# Reshaping a minibinder for an AsnC-family regulator

The target is an AsnC-family transcriptional regulator from Nitrososphaera, possibly just one domain of it. Its site combines a largely hydrophobic beta-sheet surface with a neighboring loop.

Target sequence: MIIVRKVIVLVNTSLGTDGHVAEELRKIEGVKEVYKVRGVYDILVKIEAPDPDKVKEIISSKLRKIDDIRSTITMVVTNDGISALA

Starting minibinder, 90 residues: QSFIDLLKDLFGIEVDVDEDSSEADLFIAAFFLYVKASAEENGLSDEELVEQFIEANEEAAELLEESEDALSDFVEEQEDAFLAEYEKNQ

Predicted structure:
């Protein structure tokens, strides 16, 4: 059985860098969708990974290493498919 | 127990907000958590949830252009409404 953890990350970037940051984000394994958005955050990222430890690795080791990221907020999308194990 | 912690416990929502986050960032985080919880209660798809976050991101910016007090008042109203509904359904 393949279990996929889905996570949405909102990313705030240094002024004028959202295009570059979006391109860097798209290169990361597990990053499935990258949207340049308008609002308080500049980029919305959808990440899919097989388990929570992989999600944490993608965020801490890859996403957070991008220099022009100022802040992030990570929203875990809980899939009812995980609870279907009962 | 903060509103953020309640959402983490009940809905499995994780918020990565650190010490460098501004007060406005914390209110925005609470607003997005409320949007996420509401979307799941209504059974929205992942695509619909993304659209809700995009809309919320724009709405929060419009409130901030008006004033930081406008955003914080709105977020507090959403938190109060959510907690009231949650306690009613216990």
């Amino acid at each position: 059985m393949i279990i996929v953890r889905k996570v949405i990350v909102l990313v705030n970037t240094s002024l004028g860098t959202d295009g570059h940051v979006a391109e860097e984000l798209r290169k990361i394994e597990g990053v499935k969708e990258v949207y340049k958005v308008r609002g308080v955050y500049d980029i919305l990222v959808k990440i899919e990974a097989p388990d929570p430890d992989k999600v944490k690795e993608i965020i801490s080791s890859k996403l957070r290493k991008i220099d022009d990221i100022r802040s992030t907020i990570t929203m875990v999308v809980t899939n009812d498919g995980i609870s279907a194990l009962a | 127990q903060s509103f953020i912690d309640l959402l983490k416990d009940l809905f499995g929502i994780e918020v990565d907000v650190d010490e460098d986050s501004s007060e406005a960032d914390l209110f925005i985080a609470a607003f997005f958590l409320y949007v996420k919880a509401s979307a799941e209660e209504n059974g929205l798809s992942d695509e619909e949830l993304v659209e809700q976050f995009i809309e919320a991101n724009e709405e929060a910016a419009e409130l901030l252009e008006e004033s930081e007090d406008a955003l914080s008042d709105f977020v507090e109203e959403q938190e109060d409404a959510f907690l009231a509904e949650y306690e009613k359904n216990q």

The binder begins with helices 2 and 3 against the site and strand 1 beside the target's V76. Every effect below comes from a model's assessment of a predicted interface, so structures and outcomes are computed, not measured. Each variant is built on the best design so far and compared with it.

## L33V and L49R

L33V with L49R: probably a far worse binder. The binder's L33, in helix 2, has no steady contact, while its L49, in helix 3, rests against the target's I8 and V77. The variant has no reliable predicted placement, possibly because arginine brings charge into a greasy patch.

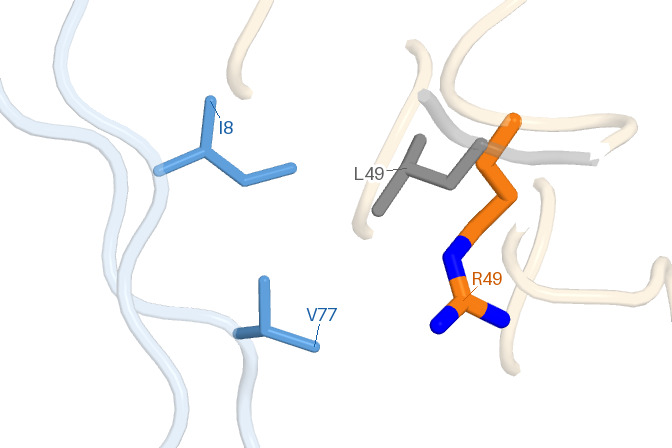
L49R by the target's I8 and V77, overlaid on the earlier pose, with the old side chain gray, the new one orange and target residues blue. These views use one predicted model apiece and draw its polar contacts as dashes; the text goes by what most predictions agree on, which may be fewer bonds.

## K36I and F53W

When it comes to K36->I and F53->W, predicted binding gets worse. The binder's K36 in helix 2 touches the target's V77, and its F53 in helix 3 meets the target's I8 and M75. Tryptophan may be too bulky here, but the variant's pose is too uncertain to tell.

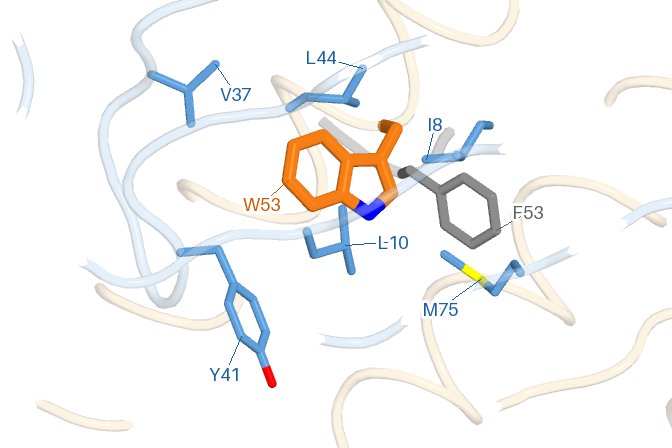
F53W among the target's I8, L10, L44 and M75.

## D16N, I28V and A61Y

For D16->N, I28->V and A61->Y, the predicted outcome is a loss of affinity. The binder's D16 in strand 1 only grazes the target, while its I28 and A61 both touch the target's V40. Shrinking one and enlarging the other could spoil that fit, though no dependable pose emerges.

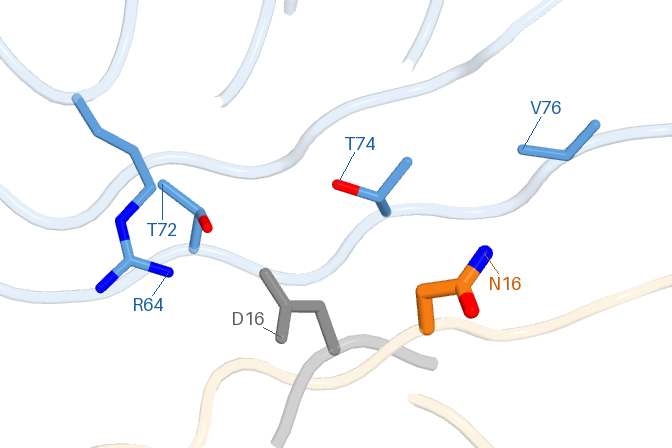
D16N near the target's R64, T72 and T74.

## V15Q, F32L and D46E

With V15->Q, F32->L and D46->E, modelled binding suffers, and the pose is uncertain. The binder's V15 makes little contact, but its F32 covers the target's L10, Y41 and M75, and its D46 forms a salt bridge with the target's K6. Leucine offers less surface than phenylalanine, and glutamate extends the charge's reach, so either could matter.

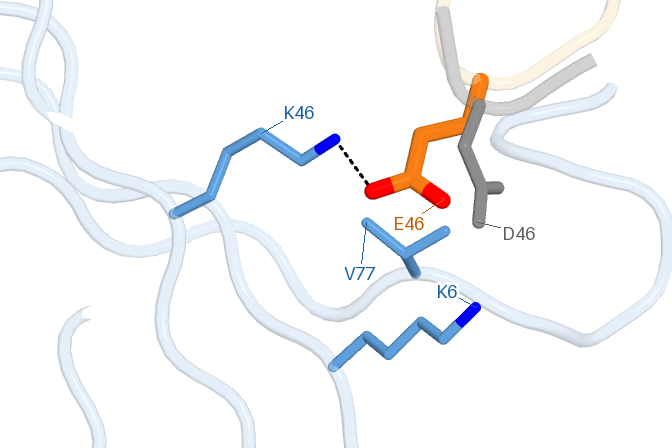
D46E near the target's K6, K46 and V77.

## A29G and L49Y

In the modelled complex, the A29->G and L49->Y variant binds less favorably than the best design so far. The binder's A29 just brushes the target's I73. Glycine may loosen helix 2, or tyrosine may crowd the target's I8 and V77. Without a trustworthy pose, both remain guesses.

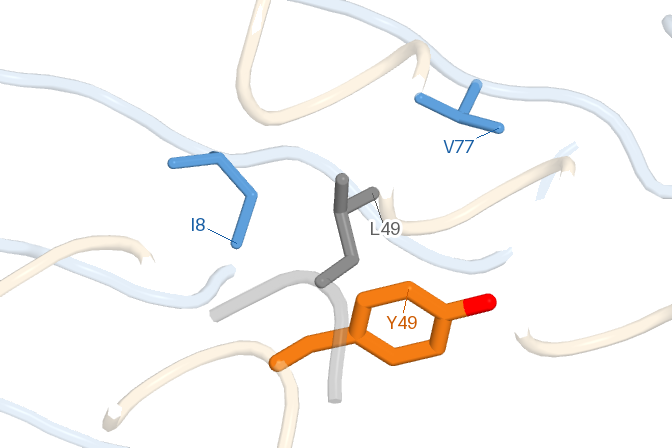
L49Y beside the target's I8 and V77.

## V15I, N57A and A61R

V15I, N57A and A61R together: probably a far worse binder. The binder's N57, in helix 3, hydrogen bonds to the backbone of the target's R38, V40 and Y41, which an alanine side chain cannot do. Arginine also adds bulk where A61 meets the target's G39 and V40. The model cannot place this variant securely.

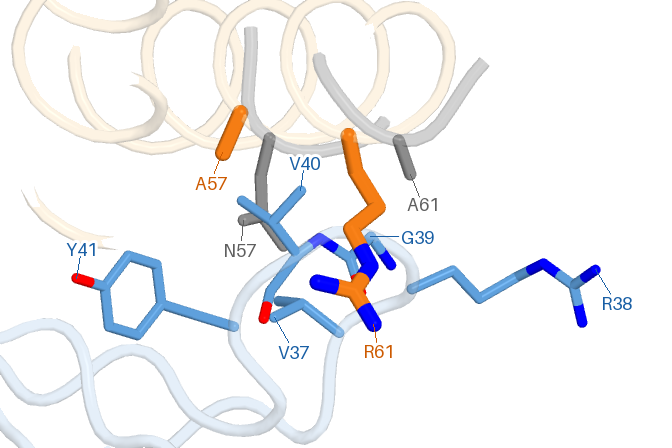
N57A and A61R by the target's V37 to Y41, overlaid on the earlier pose.

## E58M and A61Y

As for E58->M and A61->Y, predicted binding gets much worse, with no convincing pose. The binder's E58 lies against the target's R38, so methionine removes a negative charge beside a positive one. Tyrosine may also overfill the space that alanine occupies against the target loop.

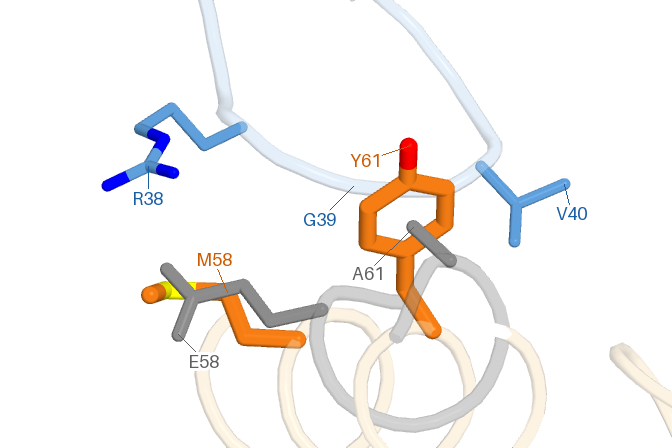
A61Y and E58M beside the target's R38, G39 and V40.

## E14L and L33G

For E14->L and L33->G, the prediction is a gain of affinity. The binder's E14 merely touches the target's V76, whereas L14 forms a backbone hydrogen bond with it. The binder's D18 also gains contact with the target's T72, including a hydrogen bond to its backbone. Position 33 has no steady contact either way. Leucine may help the two strands pair by suiting its hydrophobic neighbor, and both replacements carry forward.

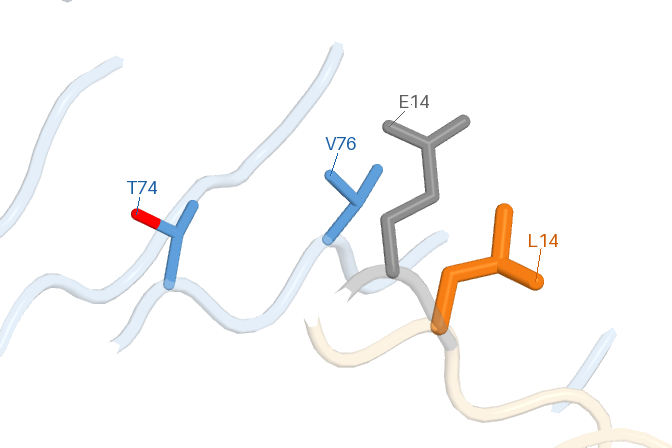
E14L beside the target's T74 and V76.

## D16Q and F53E

With D16->Q and F53->E, computed binding suffers badly, and the placement becomes unreliable. The binder's D16 now has a salt bridge to the target's R64, which glutamine cannot make. Glutamate at 53 would also put a charge against the target's I8, L10 and M75, a plausible cost.

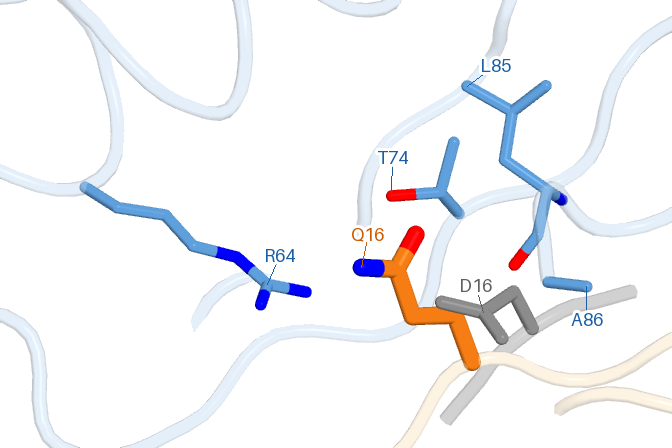
D16Q near the target's R64 and T74.

## F11Y, I13T and L14F

The F11->Y, I13->T and L14->F variant is predicted to bind less favorably than the best design so far. Binder position 11 still lacks steady contact, and T13 gives up the packing of I13 on the target's M75. F14 touches the target's V76 but loses the backbone bond, and the binder's D18 lets go of the target's T72. Poorer strand pairing seems to outweigh some new helix contacts.

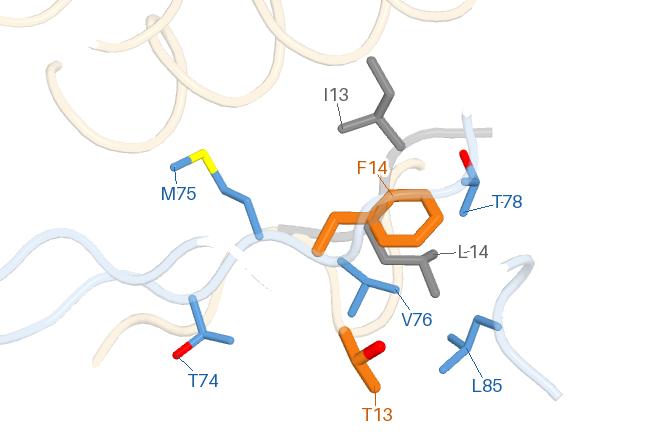
L14F and I13T near the target's M75, V76 and T78.

## D16T, L49M and A60G

D16T, L49M and A60G together: probably a far worse binder. The binder's T16 keeps the backbone bond to the target's T74 but loses the salt bridge to R64. As the pose shifts, binder position 49 moves from the target's M75 and V77 to K6 and I8. Glycine at 60 almost loses touch with the target's V40 and may destabilize helix 3.

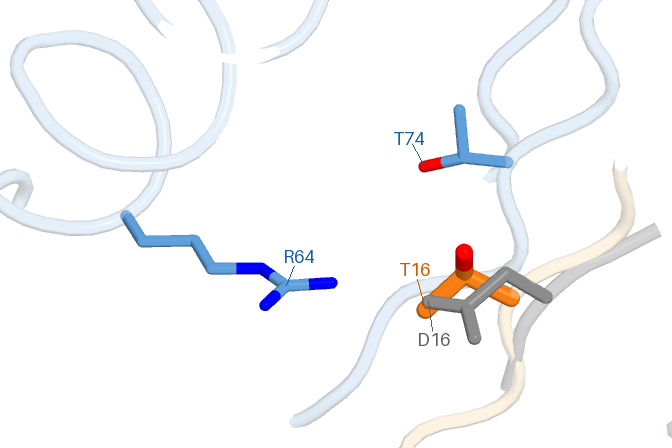
D16T beside the target's R64 and T74.

## E23V and L49D

When it comes to E23->V and L49->D, modelled binding gets much worse. The binder's E23 in helix 2 touches the target's V40, and its L49 sits on the target's M75 and V77. No reliable pose results, but a short, charged aspartate looks poorly suited to that nonpolar surface.

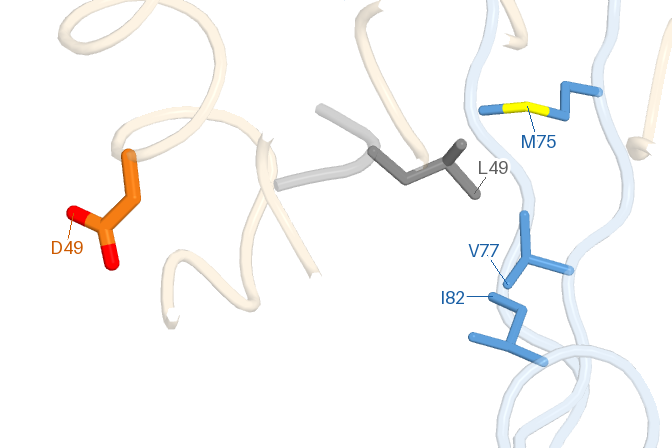
L49D by the target's M75, V77 and I82, overlaid on the earlier pose.

## L49M, V50I and N57H

For L49->M, V50->I and N57->H, the predicted outcome is a large loss of affinity, with an uncertain pose. The first two keep hydrophobic side chains in helix 3, facing the target's M75, V77 and I8. Histidine's ring may fail to reproduce asparagine's hydrogen bonds to the target loop, although that effect is not isolated.

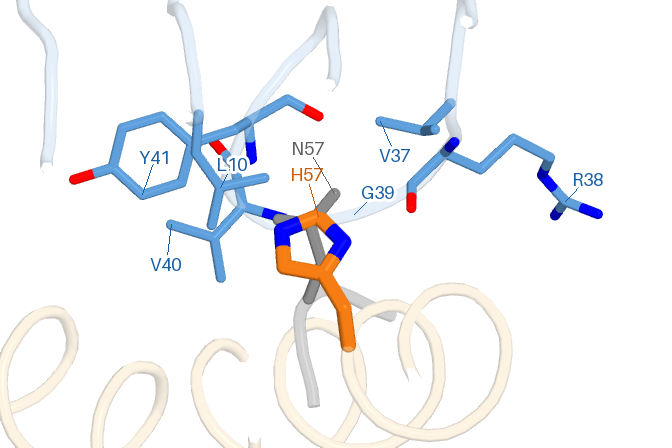
N57H beside the target's R38, G39, V40 and Y41.

## L14E and I54M

With L14->E and I54->M, predicted binding suffers greatly, and the model finds no firm placement. Glutamate returns where the binder's L14 pairs with the target's V76, and flexible methionine replaces a branched side chain resting on the target's L44. The result fits a preference for leucine at 14 without proving it.

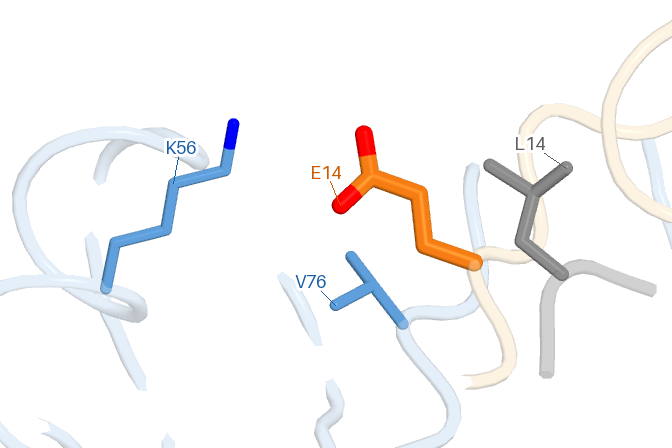
L14E near the target's K56 and V76.

## K36V, V50I and S72A

In the modelled complex, the K36->V, V50->I and S72->A variant binds far more favorably than the best design so far. The binder's K36 has no steady contact by now, but V36 reaches the target's M75. Binder position 50 moves from the target's I8 to Y35, while position 72, in helix 4, stays off the interface.

The pose shifts, and the binder's D9 and L10 form backbone bonds with the target's I82, while its I13 and D18 lose packing on the target's M75 and T72. Better hydrophobic fit may encourage this rearrangement. All three replacements carry forward.

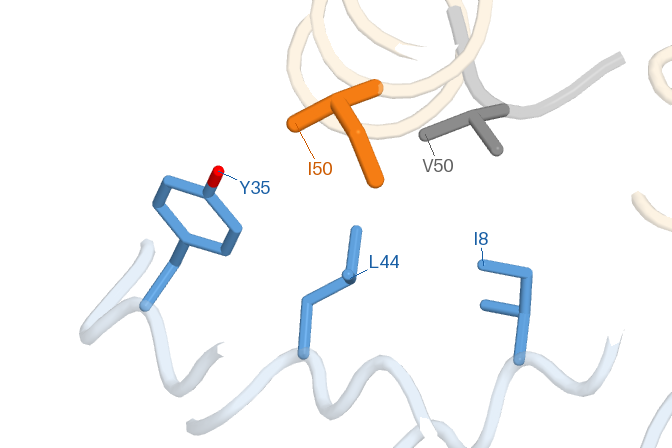
V50I among the target's I8, Y35 and L44.

## F11G, D16S and F32L

F11G, D16S and F32L together: probably a far worse binder. The binder's F11 now touches the target's S83, its D16 pairs with the target's T74, and its F32 spans the target's L10, Y41, I73 and M75. Losing both aromatic rings plausibly costs packing, though the new pose is too doubtful to confirm it.

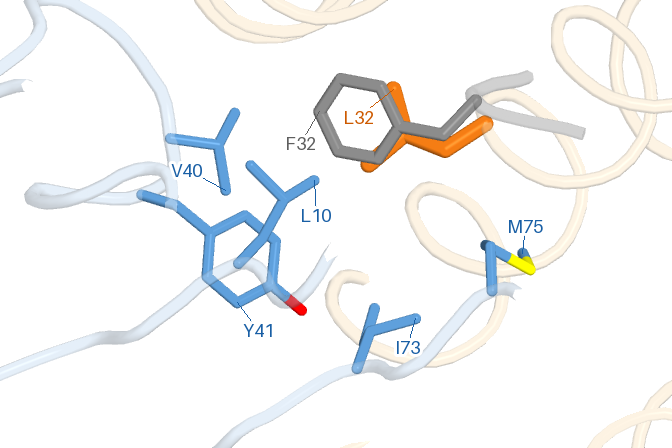
F32L among the target's L10, Y41, I73 and M75.

## D9N and D16T

As for D9->N and D16->T, predicted binding stays about where it was. These binder positions keep their backbone bonds to the target's I82 and T74, respectively, and such bonds need no side-chain charge. The binder's A61 loses contact with the target's V40. Neither replacement is kept from this variant.

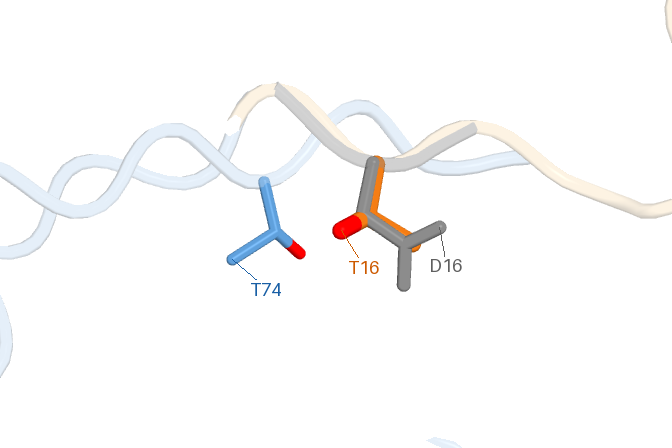
D16T beside the target's T74.

## D16T and F53V

For D16->T and F53->V, the prediction is a gain of affinity. Threonine, which suits strands, keeps the bond to the target's T74. The binder's F53 touches the target's I8, L44 and M75, while V53 retains only L44. The binder's L49 picks up the target's I8, but other packing is lost, so the contacts do not readily explain the gain. A smaller side chain may let helix 3 settle better. Both replacements carry forward.

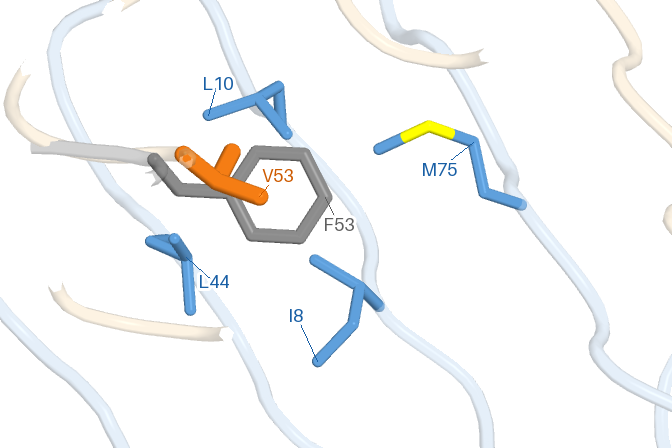
F53V among the target's I8, L10, L44 and M75.

## D18L and A29F

With D18->L and A29->F, modelled binding suffers badly. The binder's D18, in a loop, makes a salt bridge with the target's R64, touches S71 and hydrogen bonds to T72. Leucine only skims T72. Binder position 29 still meets the target's I73, but backbone bonds to the target's T78, I82 and S83 disappear. Lost polar contacts and added bulk could both contribute.

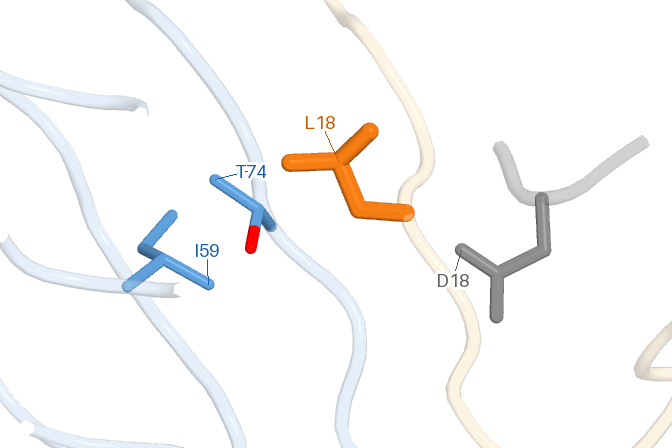
D18L with the target's I59 and T74, the old binder overlaid on the new pose.

## What this target wants

The best design overall carries E14->L, D16->T, L33->G, K36->V, V50->I, F53->V and S72->A. It has a confidently modelled interface and is predicted to bind far better than the start.

Final sequence: QSFIDLLKDLFGILVTVDEDSSEADLFIAAFFGYVVASAEENGLSDEELIEQVIEANEEAAELLEESEDALADFVEEQEDAFLAEYEKNQ

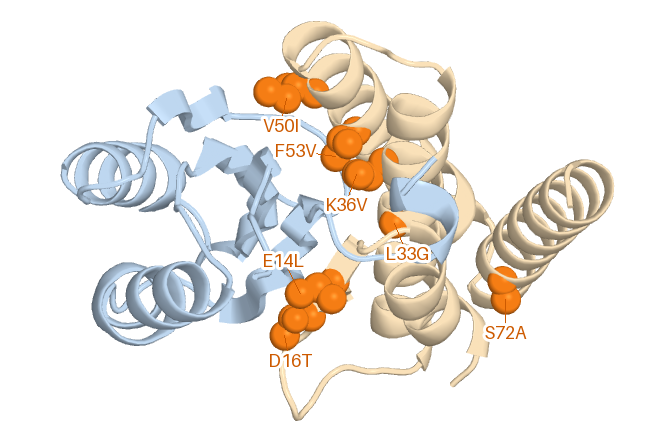
The final complex, with the target pale blue, the binder pale orange and changed side chains as orange spheres.

Because replacements came in groups, single-position preferences are inferences. The predictions favor backbone pairing between the binder's D9, L10, G12, L14 and T16 and the target's stretch from T74 to S83. Leucine suits binder position 14, threonine is accommodated at 16, and aspartate at 18 complements the target's R64 and T72.

Over the sheet, they favor hydrophobic binder side chains of the right size: aromatic F32, with aliphatic V36, L49, I50 and V53. The binder's acidic E40 and D46 meet the target's basic R5, K6 and K46. At the target loop, the favored arrangement is N57 bonding to the backbone, with a small A61 nearby.

The predictions argue against charge at binder positions 49 and 53, bulk at 61, a smaller side chain at 32, and giving up the hydrogen-bonding side chains of D18 or N57.